Interviewer: The target is a type II toxin-antitoxin system RelE/ParE family toxin from Halobacteria, or possibly one domain of it: MAETEYSERAADWLRDAEPDVQEQVMKRIEQAQDFPDHFLDRPRGSEYYKLRAGDYRAIIDWQRSRDPEVLFVREIDHRSTIYD

The starting nanobody, numbered sequentially along its chain, is: EVQLVESGGGLVQPGGSLTLSCAASGFTVSGFILAWYRQAPGKKRELVAGVLPDGSTKYMDSVKGRFTISRDNAKNSVYLQMNSLRAEDTAVYYCAAIDADLPAPAYSYWGQGTLVTVSS

The predicted pose of the binder on its target:
């Protein structure tokens, strides 16, 4: 079973987010702990995975060599609404 | 109204078997990951088994070979066959449905839980 760790930047982002946004993002990350192959996407050439949670995106270093494995959340941002 | 209703829990001796059932209403399960979680007293809730919309399955190591998850989309249901039960399998078992659609909000639905006690 994977665990989650947050960078200082990601933790600050969550602390500053509205409660419903914080809950939504953290819930999707928890789901990815259990089903990483479904929820995590690694773009070709990237060492990091992306996770989508509604209008938000997390950049994740999936540290598979650790026991338990860790989803290290490097950053979280709002997906741009300009392109949608 | 959305509901998940578990059934089939109870008291069983070590080495025994139980079948847990979970029936969903208010939504169609076909696009969801269906899963069984369990929580023993004083422990964190943990994934026991999951079945994805494409039918692929996942099991925690300690139950692999003993438990079998299956889904029946026509009956809007998920099942957990538990064989060769051990004392450490004692827990409240929860049915969960996790919306697998990535653009959607992170919805999950949870049942109330059904108690499984494995004891002499």
């Amino acid at each position: 079973m994977a665990e989650t760790e947050y960078s200082e930047r990601a933790a600050d982002w969550l602390r500053d987010a509205e409660p419903d946004v914080q809950e939504q993002v953290m819930k999707r990350i928890e789901q990815a702990q259990d089903f990483p192959d479904h929820f995590l996407d690694r773009p070709r050439g990237s060492e990091y995975y992306k996770l989508r949670a509604g209008d938000y995106r997390a950049i994740i270093d999936w540290q598979r060599s650790r026991d338990p494995e860790v989803l290290f959340v490097r950053e979280i941002d709002h997906r741009s609404t300009i392109y949608d | 109204e959305v509901q998940l209703v578990e059934s089939g829990g109870g008291l069983v001796q070590p080495g025994g078997s139980l079948t847990l059932s979970c029936a969903a209403s208010g939504f169609t399960v076909s696009g969801f990951i269906l899963a069984w979680y369990r929580q023993a007293p004083g422990k964190k809730r943990e994934l026991v088994a999951g079945v994805l919309p494409d039918g692929s399955t996942k099991y925690m190591d300690s139950v692999k070979g003993r438990f079998t998850i299956s889904r029946d989309n026509a009956k809007n249901s998920v099942y957990l066959q538990m064989n060769s039960l051990r004392a450490e399998d004692t827990a409240v078992y929860y049915c969960a449905a996790i919306d697998a659609d990535l653009p959607a909000p992170a919805y999950s639905y949870w049942g109330q839980g059904t108690l499984v006690t494995v004891s002499s």

Designer: All structures and outcomes here are computed predictions rather than measurements, and real binding may differ.

Interviewer: Should I prioritize I33M when choosing which binders to make?

Designer: No, predicted binding falls. In CDR1, methionine lies against the target's Phe35, His38 and Phe39, as isoleucine does. However, CDR3 loses contacts with target Lys27, Arg28 and Arg52, so the longer side chain may shift how the binder sits.

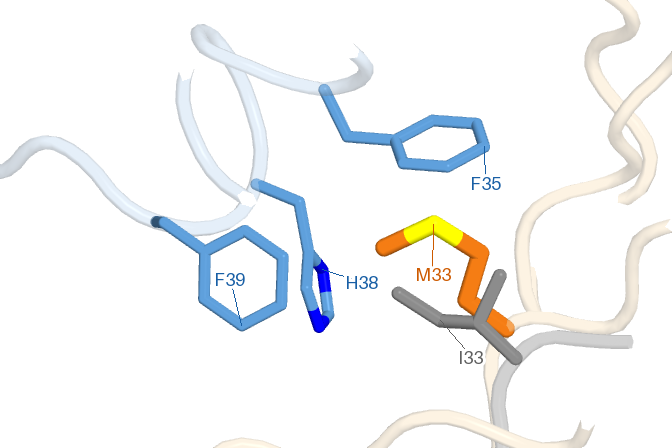
I33M beside target Phe35, His38 and Phe39, with the old side chain gray, the new orange and the target's residues blue. These views use one predicted model apiece and draw its polar contacts as dashes; the text follows the consensus of the predictions, so the two can differ.

Interviewer: Is L102E a stronger or weaker binder than the starting design?

Designer: Neither, it is predicted to be on par, so leucine stays. This CDR3 position trades contact with target Phe39 for Arg52, while the loop loses two backbone hydrogen bonds to target Arg28.

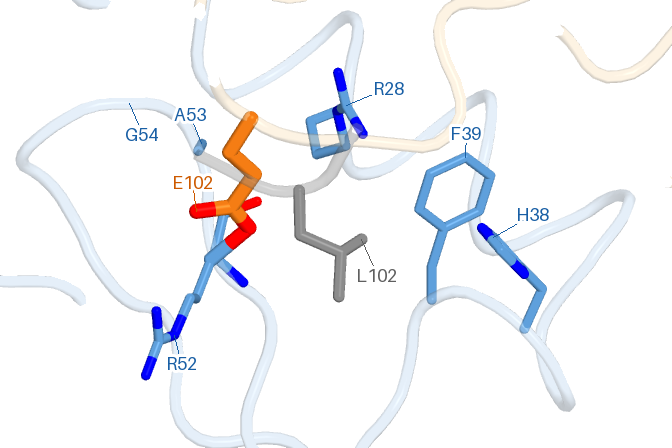
L102E with target Arg28, Phe39 and Arg52.

Interviewer: True or false: L102P would cost the binder some binding.

Designer: False, it gains predicted binding and is carried forward. Leucine rests against target Phe39, whereas proline only grazes that area. The contacts don't explain the gain, though proline's rigid ring may favor a suitable loop shape.

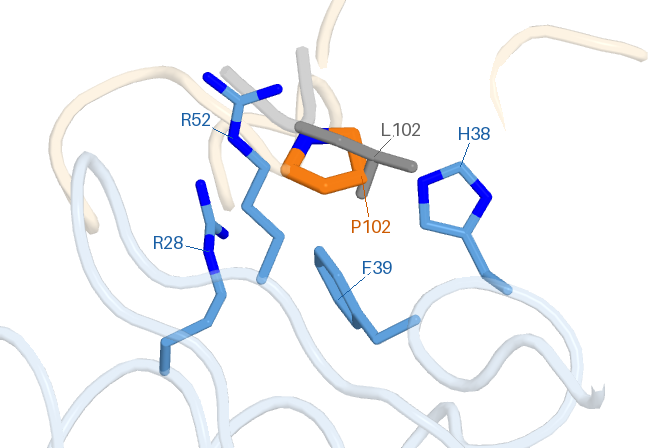
L102P with target Arg28, His38, Phe39 and Arg52.

Interviewer: Is G50E+K58L+D101F a weaker or stronger partner for the target?

Designer: Far weaker, the prediction suggests, and it cannot be placed reliably. Beforehand, binder Gly50 skims target Phe35, Lys58 hydrogen-bonds to target Asp34's backbone, and Asp101's backbone bonds to target Arg28. Glutamate may crowd the phenylalanine, but no single change can be blamed.

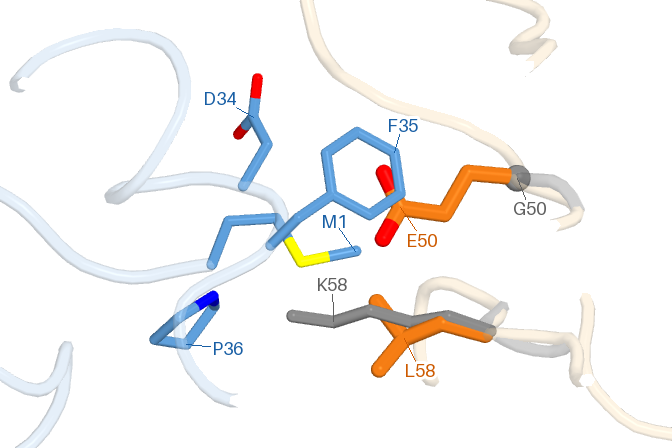
K58L and G50E laid onto the earlier design's pose, near target Met1, Asp34 and Phe35.

Interviewer: Should P103R be considered a downgrade from the best design so far?

Designer: No, it is a predicted upgrade and joins L102P. Both proline and arginine at this CDR3 position lean on target Arg52, and arginine brings two positive charges close together. Since that should be unfavorable, the benefit may come from freeing the backbone of a second consecutive proline.

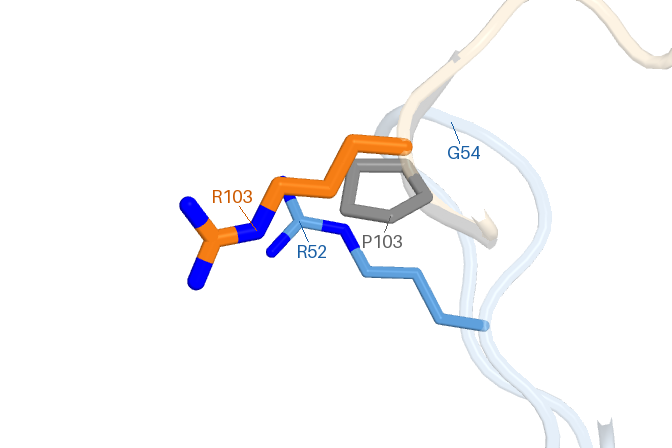
P103R with target Arg52 and Gly54.

Interviewer: Should I prioritize I98E+R103D+A106L?

Designer: No, expected binding falls sharply, despite a salt bridge from binder Asp103 to target Arg52. Position 98 gives up packing against target Gln31 and Phe35 for a hydrogen bond to that glutamine, while position 106 loses its backbone bond to it. Placing a charge in a hydrophobic patch is one plausible cost.

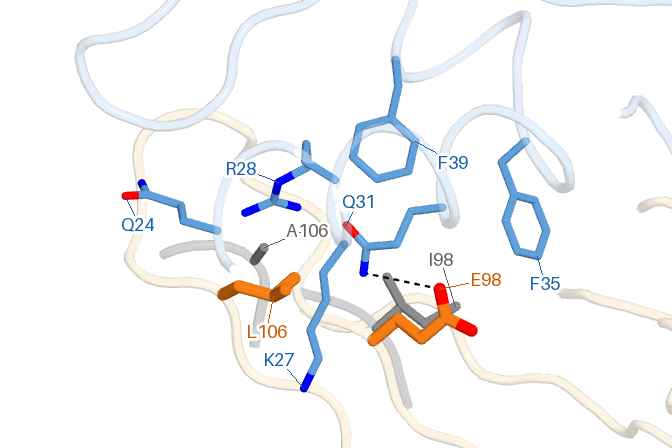
A106L and I98E with target Lys27, Arg28, Gln31 and Phe35.

Interviewer: Is A106Q stronger or weaker than the best design so far?

Designer: Weaker, as modelled. Alanine in CDR3 nestles against target Lys27 and Arg28, its backbone bonding to Gln31. Glutamine hydrogen-bonds to target Gln24 but loses the Lys27 and Gln31 contacts, suggesting that a small residue fits this helix better.

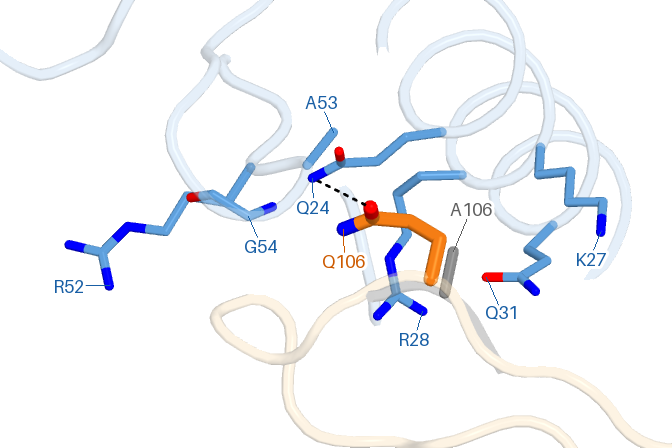
A106Q with target Gln24, Lys27, Arg28 and Gln31.

Interviewer: True or false: Y107L would cost some binding.

Designer: False, predicted binding is retained, though the change isn't adopted. Either CDR3 side chain only brushes target Gln31. Its neighbors gain hydrogen bonds to target Lys27, while binder Pro102 loses one to target Gly54.

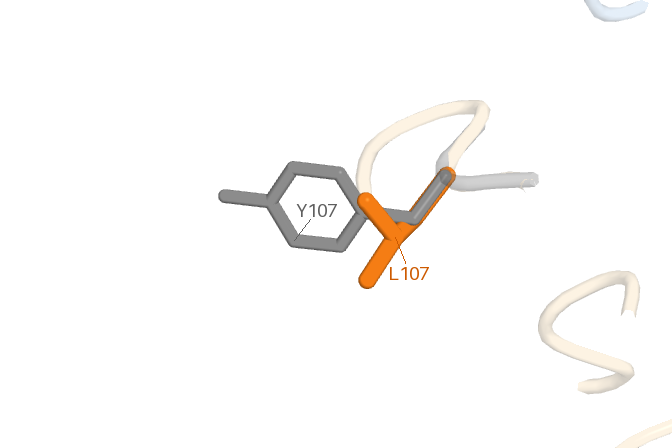
Y107L, with no target residue close enough to be drawn.

Interviewer: Is V29I+P102L+Y107I a weaker or stronger partner?

Designer: Apparently neither, by prediction, so it is set aside. Binder position 29 makes no lasting contact, and 107 stays marginal. Leucine at 102 regains target Phe39 but loses proline's contacts with Arg52 and Gly54. Proline's earlier advantage may depend on its neighbors, or be offset here by the other changes.

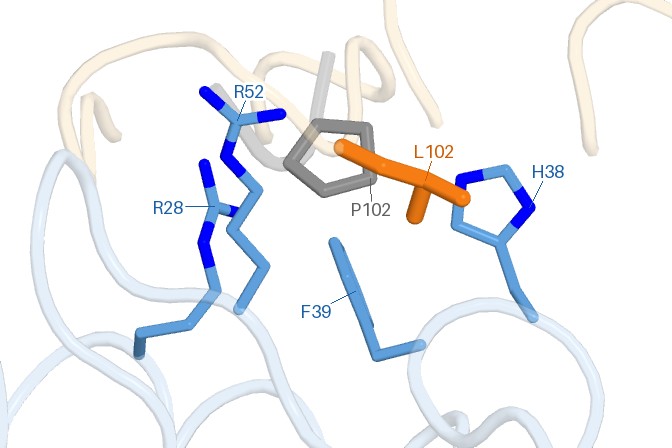
P102L with target Arg28, His38, Phe39 and Arg52.

Interviewer: Would I33Y+R103W+A104Y count as a downgrade?

Designer: Yes, a large predicted one, with no dependable binding arrangement. Three bulky rings replace residues that touch the target's aromatic patch around Phe35, its Arg52 and its Arg28, respectively. Crowding seems likely, but the individual effects can't be separated.

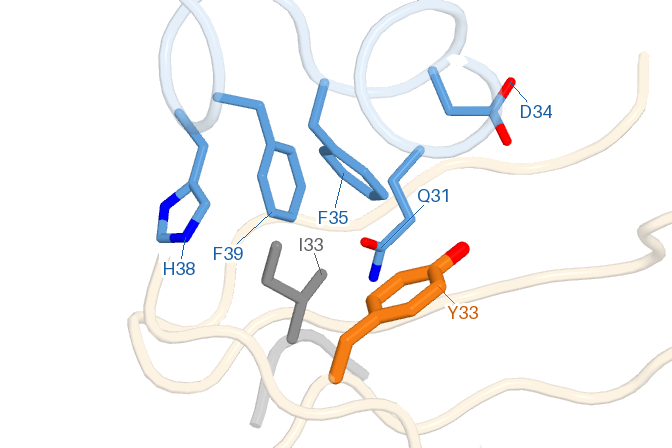
I33Y with target Phe35, His38 and Phe39.

Interviewer: Does R103N deserve priority?

Designer: Not particularly. Computed binding is about unchanged, so arginine stays. Asparagine hydrogen-bonds to target Arg52 and removes the charge repulsion, while binder Pro102 loses its bond to target Gly54. A positive charge at 103 therefore seems unnecessary.

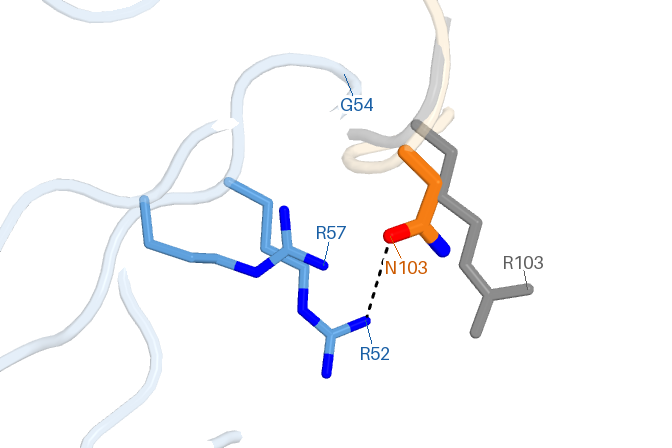
R103N with target Arg52, Gly54 and Arg57.

Interviewer: Is K58Y a stronger or weaker binder?

Designer: Neither, it is modelled about level, and lysine remains. Tyrosine at this CDR2 position exchanges a hydrogen bond to target Asp34's backbone for packing against target Met1, perhaps an even trade.

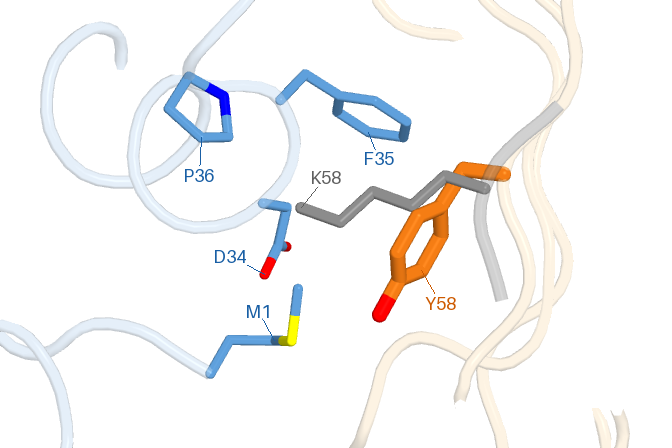
K58Y with target Met1, Asp34, Phe35 and Pro36.

Interviewer: True or false: L52E+I98Y+A106E would cost some binding.

Designer: True, much predicted binding is lost. Binder Glu52 hydrogen-bonds to target His38 but abandons leucine's packing against it and Phe35. Binder Tyr98 keeps isoleucine's partners, Glu106 leaves target Lys27 for Gln24 and Gly54, and CDR3's backbone bonds rearrange. The new polar contacts may not repay the lost hydrophobic cover.

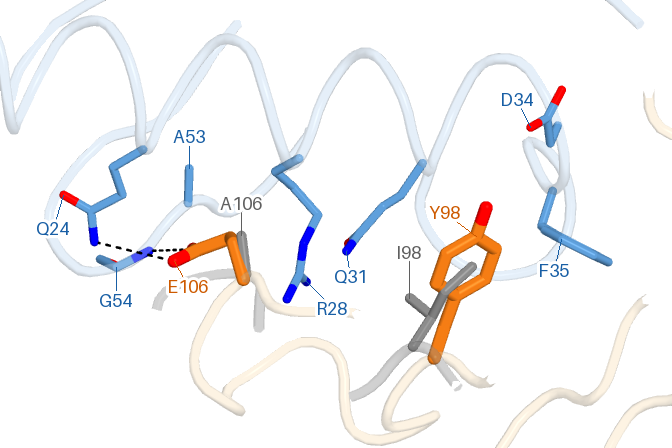
A106E and I98Y with target Gln24, Arg28, Gln31 and Phe35.

Interviewer: Is L52F+D99L+Y107L a weaker or stronger partner?

Designer: Stronger, it appears from the prediction, and all three are kept. In CDR2, phenylalanine retains leucine's contacts with target Phe35 and His38, and its ring may suit theirs. Binder position 99 loses its backbone bond to target Arg28 while Pro102 gains one, and both Ile98 and Pro102 settle against target Phe39. Binder Leu107 remains peripheral and is neutral alone, which points toward the other two changes without isolating either.

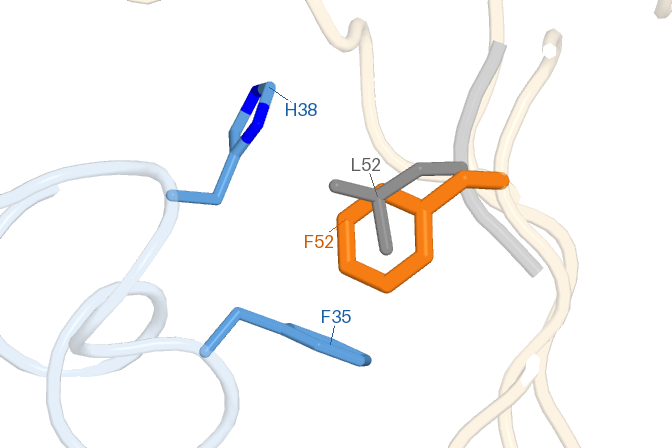
L52F with target Phe35 and His38.

Interviewer: Should G50V+K58F+A106Q be considered a downgrade from that design?

Designer: Yes, a steep one in the prediction. Valine presses on target Phe35, which glycine hardly reaches, but binder Phe58 loses lysine's contacts with target Met1, Asp34 and Phe35. Binder Gln106, already unfavorable alone, gains target Gln31 but gives up Gln24 and Arg28.

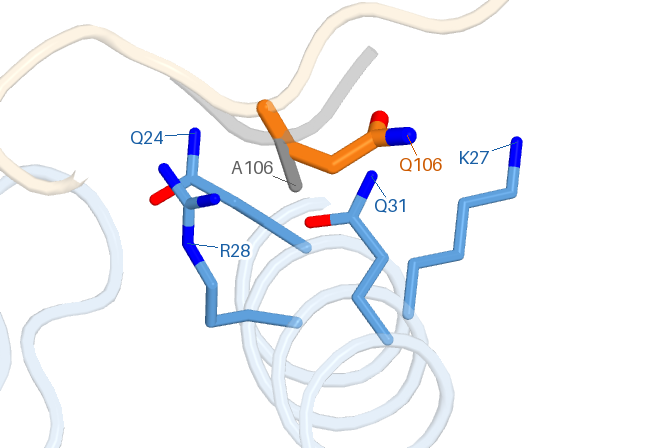
A106Q with target Gln24, Lys27, Arg28 and Gln31.

Interviewer: Should I prioritize I33P?

Designer: No, expected binding drops steeply. Isoleucine fits against target Phe35, His38 and Phe39, whereas the proline variant has no trustworthy placement. Proline is shorter and lacks a backbone amide hydrogen, so it may disturb both the packing and the binder's local structure.

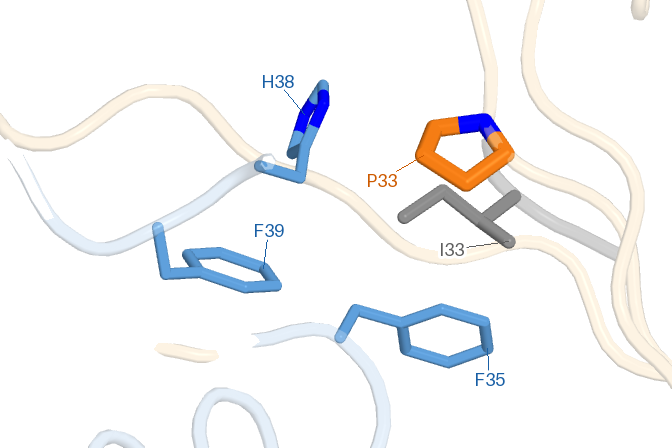
I33P with target Phe35, His38 and Phe39.

Interviewer: Is A100N+D101E+P102Y stronger or weaker than the best design so far?

Designer: Much weaker, as computed. Binder Asn100 replaces alanine's backbone bond to target His38 with a side-chain one, position 101 still just grazes target Arg28, and Tyr102 keeps proline's contacts while adding target Arg52. These contacts don't account for the drop.

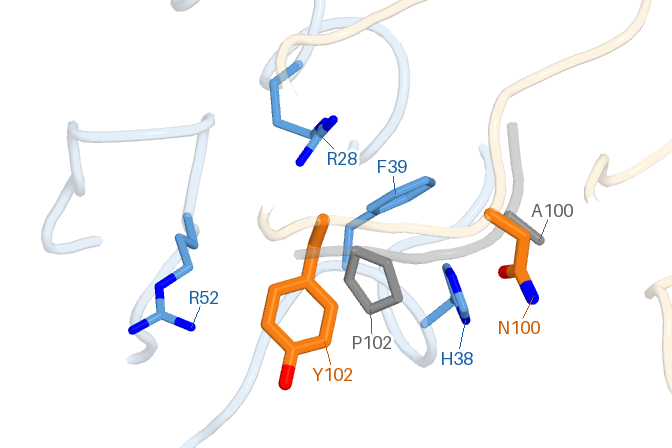
P102Y and A100N with target Arg28, His38, Phe39 and Arg52.

Interviewer: Which design comes out best overall?

Designer: The one carrying L52F+D99L+L102P+P103R+Y107L, which has a confidently modelled interface and is predicted to bind far better than the start: EVQLVESGGGLVQPGGSLTLSCAASGFTVSGFILAWYRQAPGKKRELVAGVFPDGSTKYMDSVKGRFTISRDNAKNSVYLQMNSLRAEDTAVYYCAAILADPRAPALSYWGQGTLVTVSS

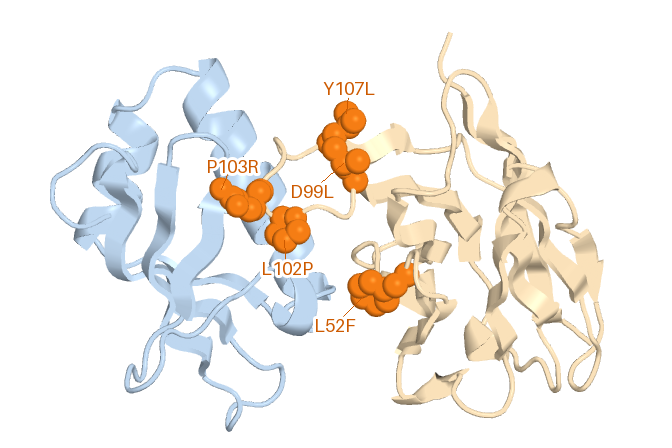
The whole final complex, with the target pale blue, the binder pale orange and the side chains that differ from the start as orange spheres.

Interviewer: What does this target want from a binder?

Designer: The predictions favor hydrophobic cover for target Phe35, His38 and Phe39, supplied by binder Ile33, Leu47, Phe52 and Ile98. Alongside, binder Tyr37 and Lys58 hydrogen-bond to target Asp34, though tyrosine at 58 does about as well.

They also favor a CDR3 whose backbone bonds to target Gln24, Arg28 and His38, through the binder's compact Ala100, Pro102, Ala104 and Ala106. Binder position 103 accepts arginine or asparagine, and 107 tyrosine or leucine.

They disfavor methionine or proline at binder position 33 and glutamine at 106. Acidic side chains facing the aromatic patch and extra bulk at the compact loop positions also look risky, although that evidence comes mostly from steps with several changes at once.